# Nanobody replacements against a Salinispora tropica response regulator receiver

A glutamine on one helix stood out in this site, touched by both the framework and CDR3 of the starting nanobody. It belonged to the target, a response regulator receiver from Salinispora tropica, possibly one domain of a larger protein. Every structure and every effect on binding described here was computed, not measured.

Target sequence: MAPVTIRVLIAHDQDVVRRGVRRILESQADMEVVGEAADGVAALDLAGQLRPDVLLVDIRVPKTDGREVTAGLAGRAHPIRYAWL

Starting nanobody: QVQLQESGGGLVQPGGSLRLSCAASGSFSDFLITGWYRQDPGKGRELVALIRYNGKTEYAGSVKGRFTISRDNAKNTVYLEMSSLKPEDTAVYYCNAVFTDDDGLSKLFWGQGTQVTVSS

Predicted complex (target, then binder):
Amino acid sequence: MAPVTIRVLIAHDQDVVRRGVRRILESQADMEVVGEAADGVAALDLAGQLRPDVLLVDIRVPKTDGREVTAGLAGRAHPIRYAWL
Amino acid sequence: QVQLQESGGGLVQPGGSLRLSCAASGSFSDFLITGWYRQDPGKGRELVALIRYNGKTEYAGSVKGRFTISRDNAKNTVYLEMSSLKPEDTAVYYCNAVFTDDDGLSKLFWGQGTQVTVSS
């Protein structure tokens, strides 16, 4: 079975955290980082366009807290799961 | 600043073909994903096709087998080859692209749109 690549969007306001998370994810053969966002508004906008499988989000992202980001994911035609950083 | 320029739209008869182009210019590192969307008046934008940085593609079910997305990296241009066009393909077609800036952040840009009209 060909590996299914899990497509991940990272949302965190700190460069160092995003770079660290990206490196960890990219060490896994079944994961791909499809983008990075620094705030919740950008995260939701990019999620619609990049269509990730998973949004890795910090609850304290600027402009929109992480709970509002996860609520904005609900009911979409393309389901996106989330996980907390 | 990145700029996207669409071209290739127009009026075509049912069964006809068109080739849309989306040329990217400006200061950017690498693009992550580019795609074509379409929109009828008063409706949301519908995904038509995507092409990722690794060349993998995705199509809406309604266009699969009729449309082909491709990319020329040397020209920073993405194409949508549309064949067997139907009246329901009539829409404004937008390209978009996501690029990585110098801080590693993803930035989304849209073109202005190009009209495709399929009618006799």

Numbering runs sequentially along each chain, without an antibody scheme. The glutamine, target Q49, formed hydrogen bonds with binder Y37 and N96 and lay against L108 and W110. In CDR3, V98 rested on target L46 and L50, L105 covered target R18, A37 and A38, and S106 paired with the backbone of target E36. In CDR2, E58 formed a salt bridge with target R51.

Each round was compared with the parent sequence, the best design up to that point. All replacements were in the binder.

## Round 1: V98→M, D103→I, S106→L

With V98→M, D103→I and S106→L, predicted affinity fell. Binder V98 and S106 had both leaned on target L46, while D103 only grazed target D15 and R18. The variant could not be placed reliably. Larger side chains may have crowded the surface around target L46, but no single replacement could be blamed.

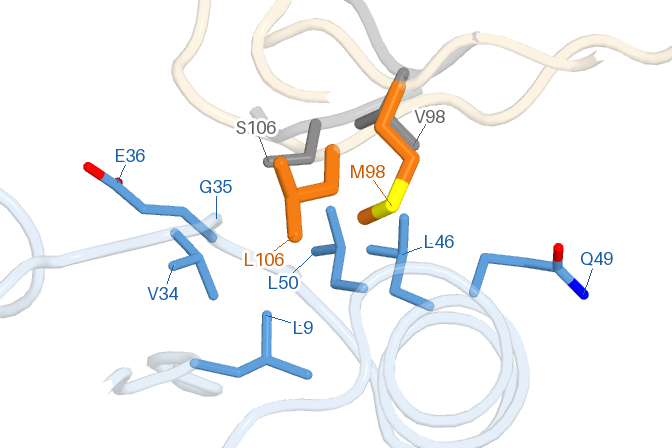
S106→L and V98→M overlaid on the parent pose, with old side chains gray, new ones orange and target residues, including E36, L46 and L50, blue. Only one of the repeated predictions is pictured each time, with dashes for its possible hydrogen bonds; only those that persist from model to model count as bonds in the text.

## Round 2: R52→N

The modelled interface deteriorated with R52→N. The CDR2 arginine had sat near target R7, putting positive charges close together. Asparagine removed that charge yet gave no dependable pose, suggesting that the long side chain had offered something despite the repulsion.

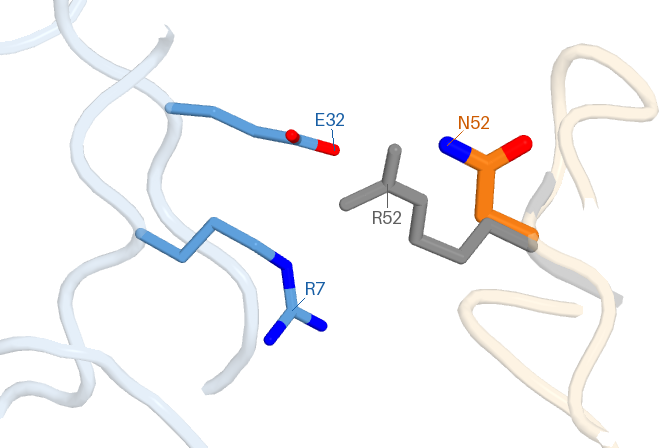
R52→N superimposed on the parent pose, beside target R7 and E32.

## Round 3: R52→S

R52→S lowered predicted affinity. Serine also removed the like charge beside target R7, and again the binding geometry was uncertain. A small, neutral side chain was apparently not enough here.

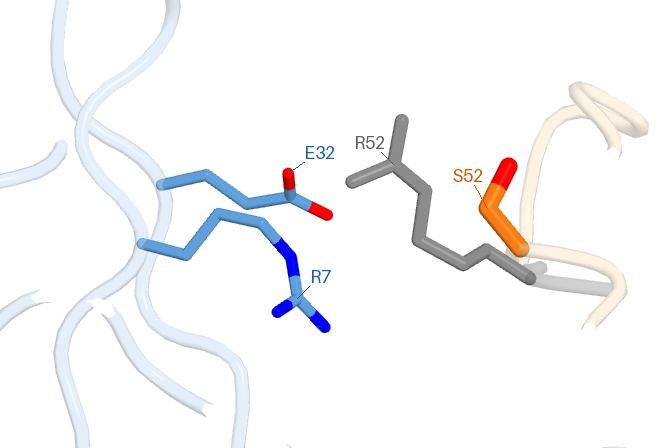
R52→S near target R7 and E32, laid onto the parent pose.

## Round 4: D103→T, G104→Y

Predicted affinity dropped after D103→T and G104→Y. Binder D103 had brushed target D15 and R18, and G104 had brushed target E36. No trustworthy pose emerged. Glycine permits backbone turns that other residues resist, so tyrosine may have strained CDR3, although its effect was not isolated.

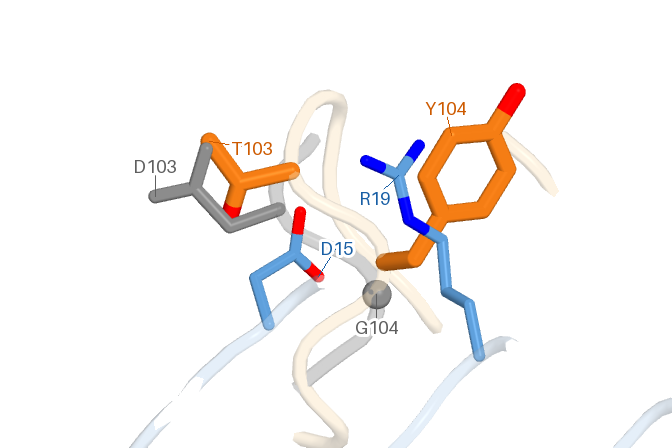
G104→Y and D103→T with target D15 and R19.

## Round 5: F28→D, I33→T, R52→Y

Together, F28→D, I33→T and R52→Y improved the modelled interface. Binder Y52 now lay against target R7, plausibly because an uncharged aromatic ring offers arginine a broad face without repulsion. Binder I33 had grazed target L50, and T33 lightly touched R7 and Q49 as well. Position 28 made no lasting contact in either form, while binder L50 gained packing against target R51.

The credit could not be divided, and all three replacements entered the parent sequence.

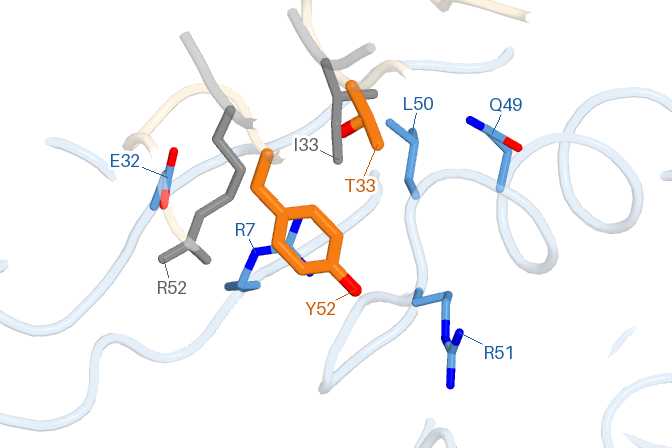
R52→Y and I33→T with target R7, Q49, L50 and R51.

## Round 6: T34→A, G104→Y

T34→A with G104→Y sent predicted affinity sharply down. The original residues had only skimmed target Q49 and E36, respectively, and the variant had no reliable placement. Tyrosine at 104 had now featured in two losses, consistent with a need for glycine, though neither tested it alone.

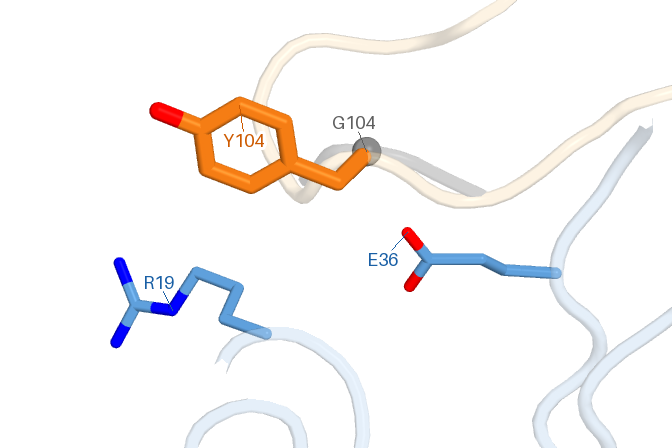
G104→Y with target R19 and E36.

## Round 7: L50→W, E58→Q, L105→I

The modelled interface deteriorated severely under L50→W, E58→Q and L105→I. Binder L50 and E58 had held target R51 through packing and a salt bridge, and L105 had covered target R18 and E36 to A38. New contacts could not be assigned. Glutamine lacks the charge for that bridge, and the other replacements changed hydrophobic shape, so any of them might have contributed.

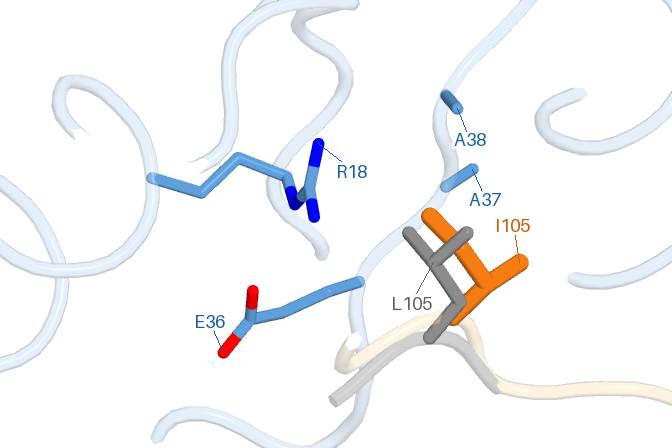
L105→I overlaid on the parent pose, by target R18, E36, A37 and A38.

## Round 8: T33→A, D103→R, L105→G

After T33→A, D103→R and L105→G, predicted affinity fell steeply. Binder T33 and D103 had made only glancing contacts, whereas L105 had been seated against target R18 and E36 to A38. Removing that leucine side chain was a plausible cost, but without a credible pose the cause stayed open.

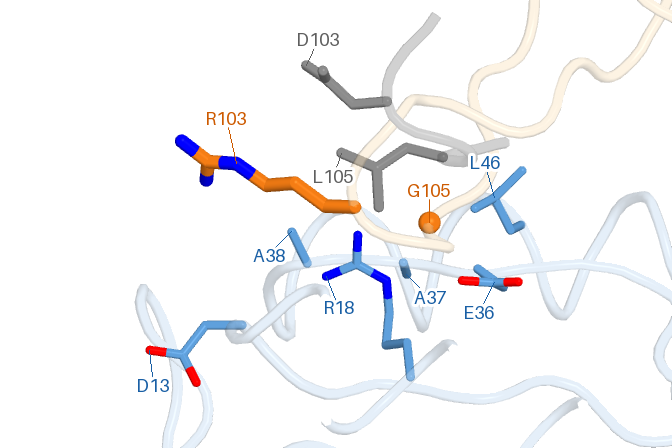
L105→G and D103→R on the parent pose, with target residues including D13, R18 and E36.

## Round 9: L50→Q, Y53→L, N96→H

The combination L50→Q, Y53→L and N96→H made the modelled interface worse. Binder Q50 traded leucine's packing on target R51 for a hydrogen bond to the backbone of target Q49. H96 kept a hydrogen bond to that glutamine, and position 53 still had no steady partner.

Elsewhere, binder Y37, Y52 and E58 gained packing on target Q49, L50 and R51, respectively, while V98 lost its packing on Q49. These contacts did not readily explain the decline.

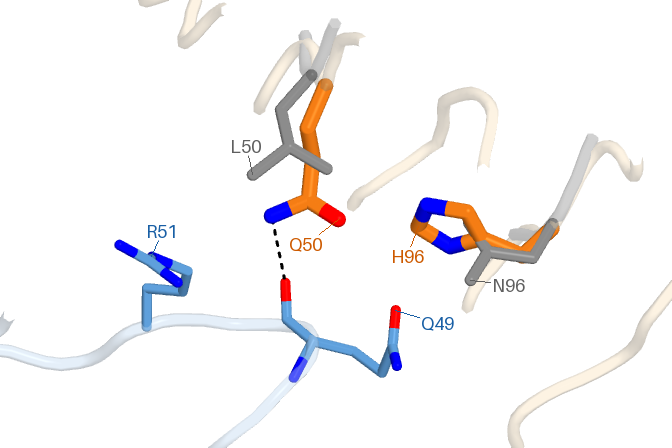
L50→Q and N96→H with target Q49 and R51.

## Round 10: T33→I

Reverting T33→I caused a large fall in predicted affinity. Threonine had only lightly touched target R7, Q49 and L50, yet isoleucine left no convincing pose. This single replacement showed that T33 mattered in the parent sequence, perhaps because a small polar side chain fitted better alongside binder Y52.

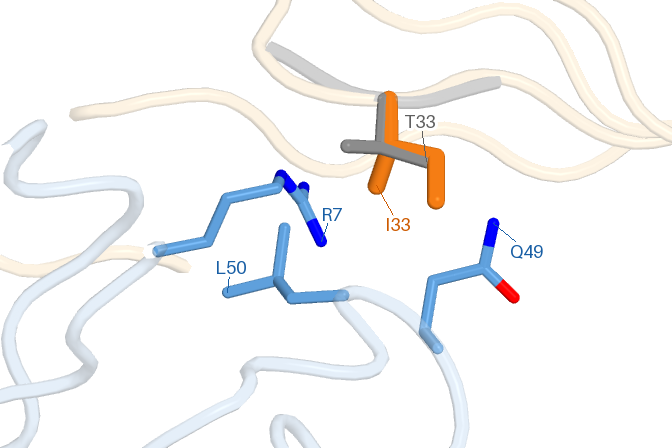
T33→I superimposed on the parent pose, near target R7, Q49 and L50.

## Round 11: Y53→D, N96→Y, L105→M

Y53→D, N96→Y and L105→M greatly degraded the modelled interface. Binder Y53 had lacked a steady contact, N96 had hydrogen-bonded to target Q49, and L105 had occupied the patch around target A37. The variant's position was unresolved. Tyrosine may have been too bulky at 96, or flexible methionine a poorer fit at 105.

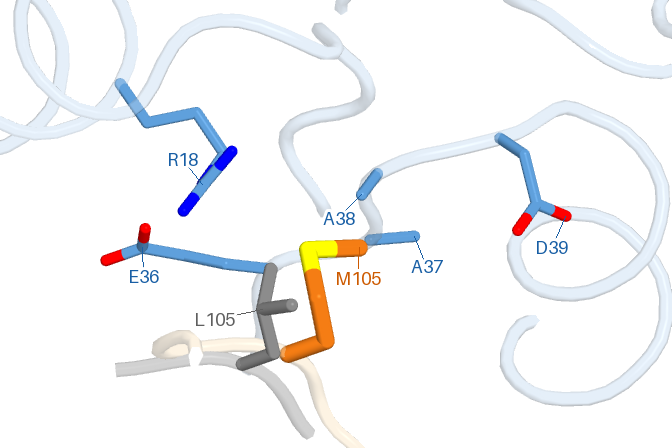
L105→M laid onto the parent pose, with target R18 and E36 to D39.

## Round 12: L50→Y

Predicted affinity plunged with L50→Y alone. The binder's leucine had rested against target R51, and the tyrosine variant could not be positioned with confidence. Since tryptophan and glutamine had also appeared in losing variants, this position seemed to prefer a moderately sized aliphatic side chain.

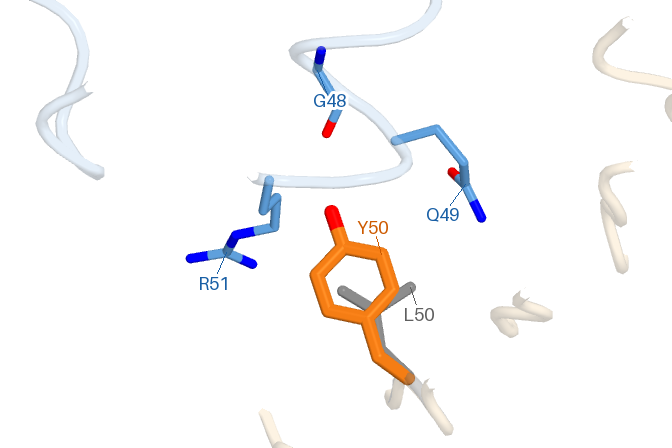
L50→Y overlaid on the parent pose, beside target G48, Q49 and R51.

## Round 13: G35→R

With G35→R, the modelled interface deteriorated. Glycine had scarcely touched target Q49, whereas arginine formed a salt bridge with target D45 in a different binding pose. The long side chain may not have fitted the original arrangement, and the new charge pair apparently did not repay the move.

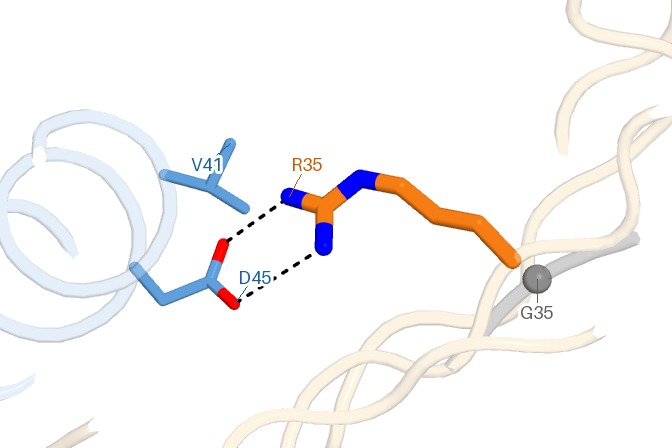
G35→R with target V41 and D45, the old binder laid onto the new pose.

## Round 14: Y52→S, S106→F

Y52→S and S106→F reduced predicted affinity substantially. Serine removed the ring that had met target R7, while phenylalanine added bulk where S106 had bonded to the backbone of target E36. No dependable pose remained, and either replacement could have been responsible.

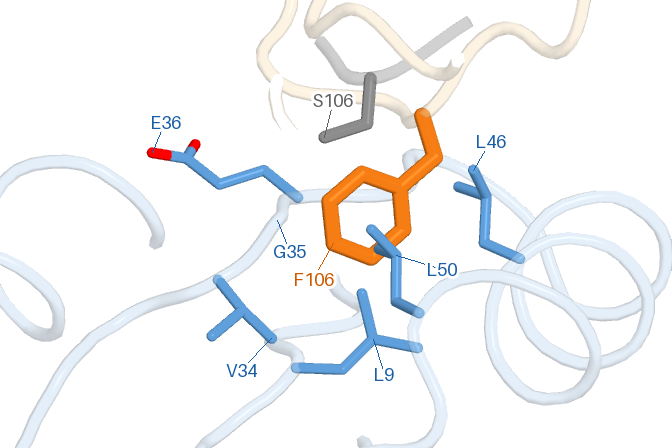
S106→F on the parent pose, with target residues including G35, E36 and L46.

## Round 15: D103→R, L108→S

Predicted affinity rose with D103→R and L108→S. Where aspartate had hardly reached the target, R103 packed against target D15 and formed a salt bridge with it. Its backbone also hydrogen-bonded to target R18, despite their like charges. S108 exchanged leucine's packing on target D45 and Q49 for a hydrogen bond to Q49. Binder Y37 and N96 lost their hydrogen bonds to that glutamine, with N96 packing against it instead.

Complementing the acidic target D15 probably helped, though neither replacement was isolated. Both joined the parent sequence. D103→R had also been part of the loss in round 8, a reminder that a losing combination does not condemn each member.

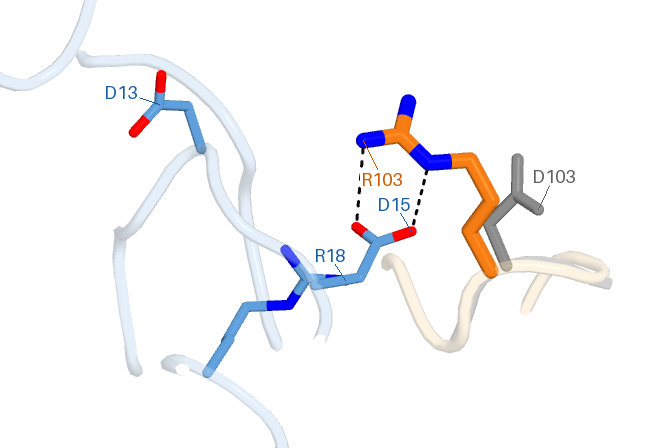
D103→R with target D13, D15 and R18.

## Round 16: Y53→N, S106→T

Following Y53→N and S106→T, the modelled interface deteriorated sharply. Position 53 had no stable contact before or after. T106 preserved serine's hydrogen bonds to target E36 and packing on L46, and added contact with target G35. However, binder Y52 lost its packing on target R7, as did V98 on target L46. Threonine's extra methyl may have nudged the binder out of place, although Y53→N could also have contributed.

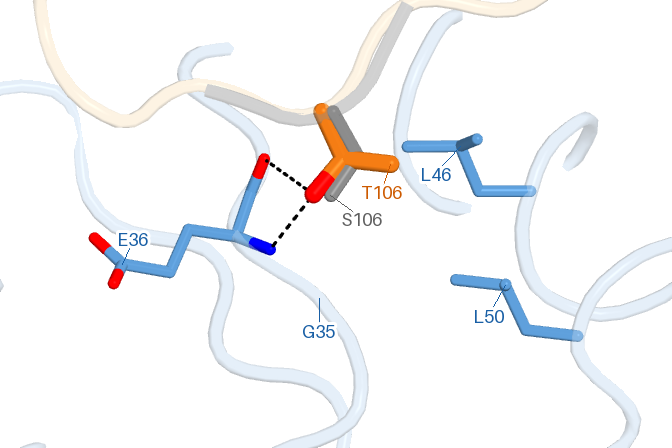
S106→T with target G35, E36, L46 and L50.

## Round 17: T57→L

T57→L raised predicted affinity. Neither residue at this CDR2 position touched the target consistently, and binder V98 lost its packing on target L46, so the contacts did not explain the gain. An indirect effect on neighbouring binder E58 was conceivable. L57 was carried into the parent sequence.

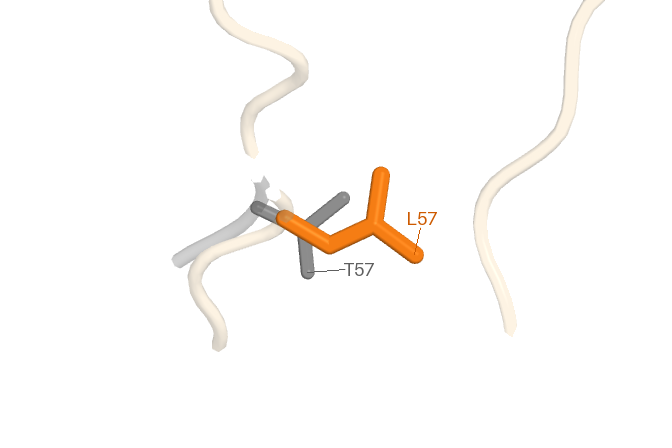
T57→L, with no target residue near enough to be drawn.

## Round 18: S106→L, K107→R

The pair S106→L and K107→R brought a steep drop in predicted affinity. Binder S106 had bonded to target E36 and rested on L46, which K107 merely brushed. The variant had no reliable pose. Every enlargement at 106 had accompanied a loss, suggesting tight space, although each came with other replacements.

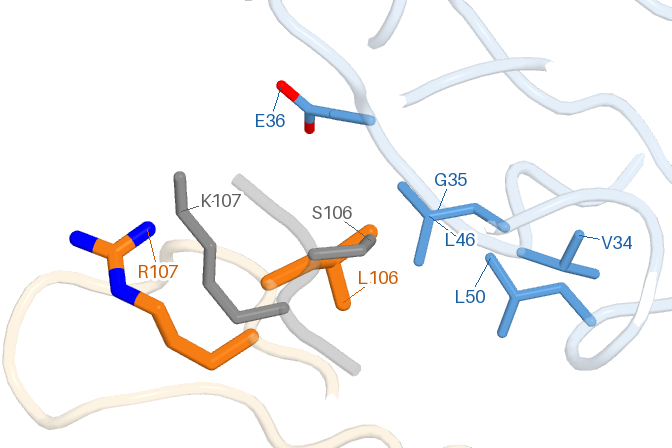
S106→L and K107→R overlaid on the parent pose, near target G35, E36 and L46.

## Round 19: Y52→Q, L105→K

The modelled interface became much worse with Y52→Q and L105→K. Tyrosine's packing on target R7 dwindled to a faint touch, and K105 only skimmed the patch that leucine had covered. Binder L32 also lost its packing on target L50, and T33 its hydrogen bond to the backbone of target Q49. Binder R103 no longer sat close to the like charge of target R18, evidently too little compensation. Flexible polar side chains seemed poor substitutes for the lost packing, particularly a positive lysine near target R18.

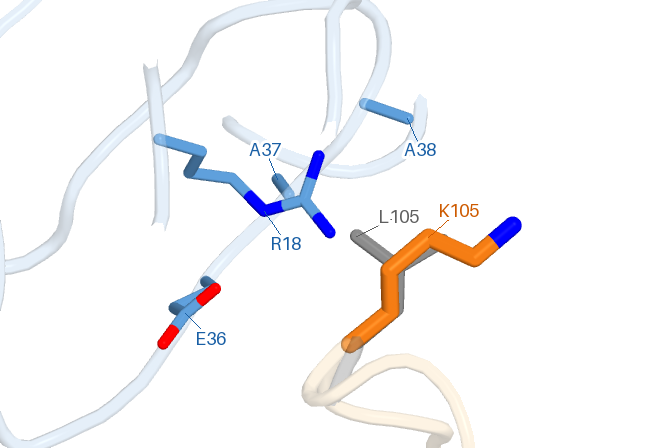
L105→K with target R18, E36, A37 and A38.

## The resulting design: F28→D, I33→T, R52→Y, T57→L, D103→R, L108→S

The best design came from round 17. Its modelled interface was confidently placed and far better than that of the start.

Final sequence: QVQLQESGGGLVQPGGSLRLSCAASGSDSDFLTTGWYRQDPGKGRELVALIYYNGKLEYAGSVKGRFTISRDNAKNTVYLEMSSLKPEDTAVYYCNAVFTDDRGLSKSFWGQGTQVTVSS

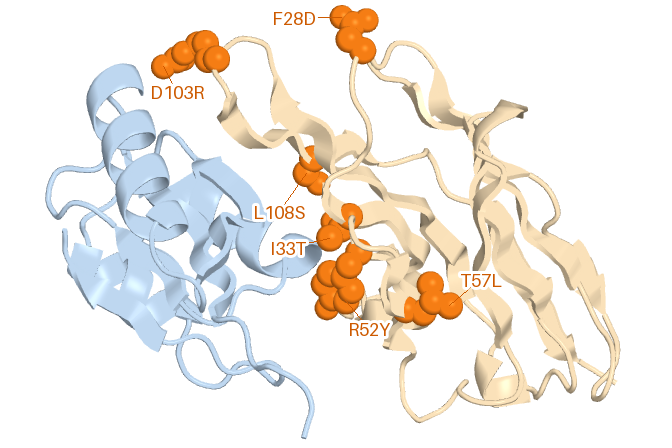
The whole final complex, with the target pale blue, the binder pale orange and side chains that differ from the start as orange spheres.

## What this target wants from a binder

The predictions favored a CDR3 fitted closely to the target strand, with a small serine at 106 bonding to the backbone of target E36 and a leucine at 105 covering target R18 and E36 to A38. They also favored arginine at 103, facing target D15, in combination with serine at 108, bonding to target Q49.

At the helix, the preferred design enclosed target Q49 with binder N96, V98 and W110, while a threonine at 33 bonded to its backbone. Binder L32, T33 and V98 covered target L50. Target R51 was met by aliphatic binder L47 and L50 and acidic E58, and target R7 by an aromatic ring at 52. Binder Y53 hydrogen-bonded to target E32 in the final model, and leucine at 57 was favored without any steady contact.

Single replacements argued against isoleucine at binder position 33, arginine at 35, tyrosine at 50, and asparagine or serine at 52. With less certainty, because the evidence came from combinations, the predictions also favored keeping G104 and L105 and avoiding anything larger than serine at 106.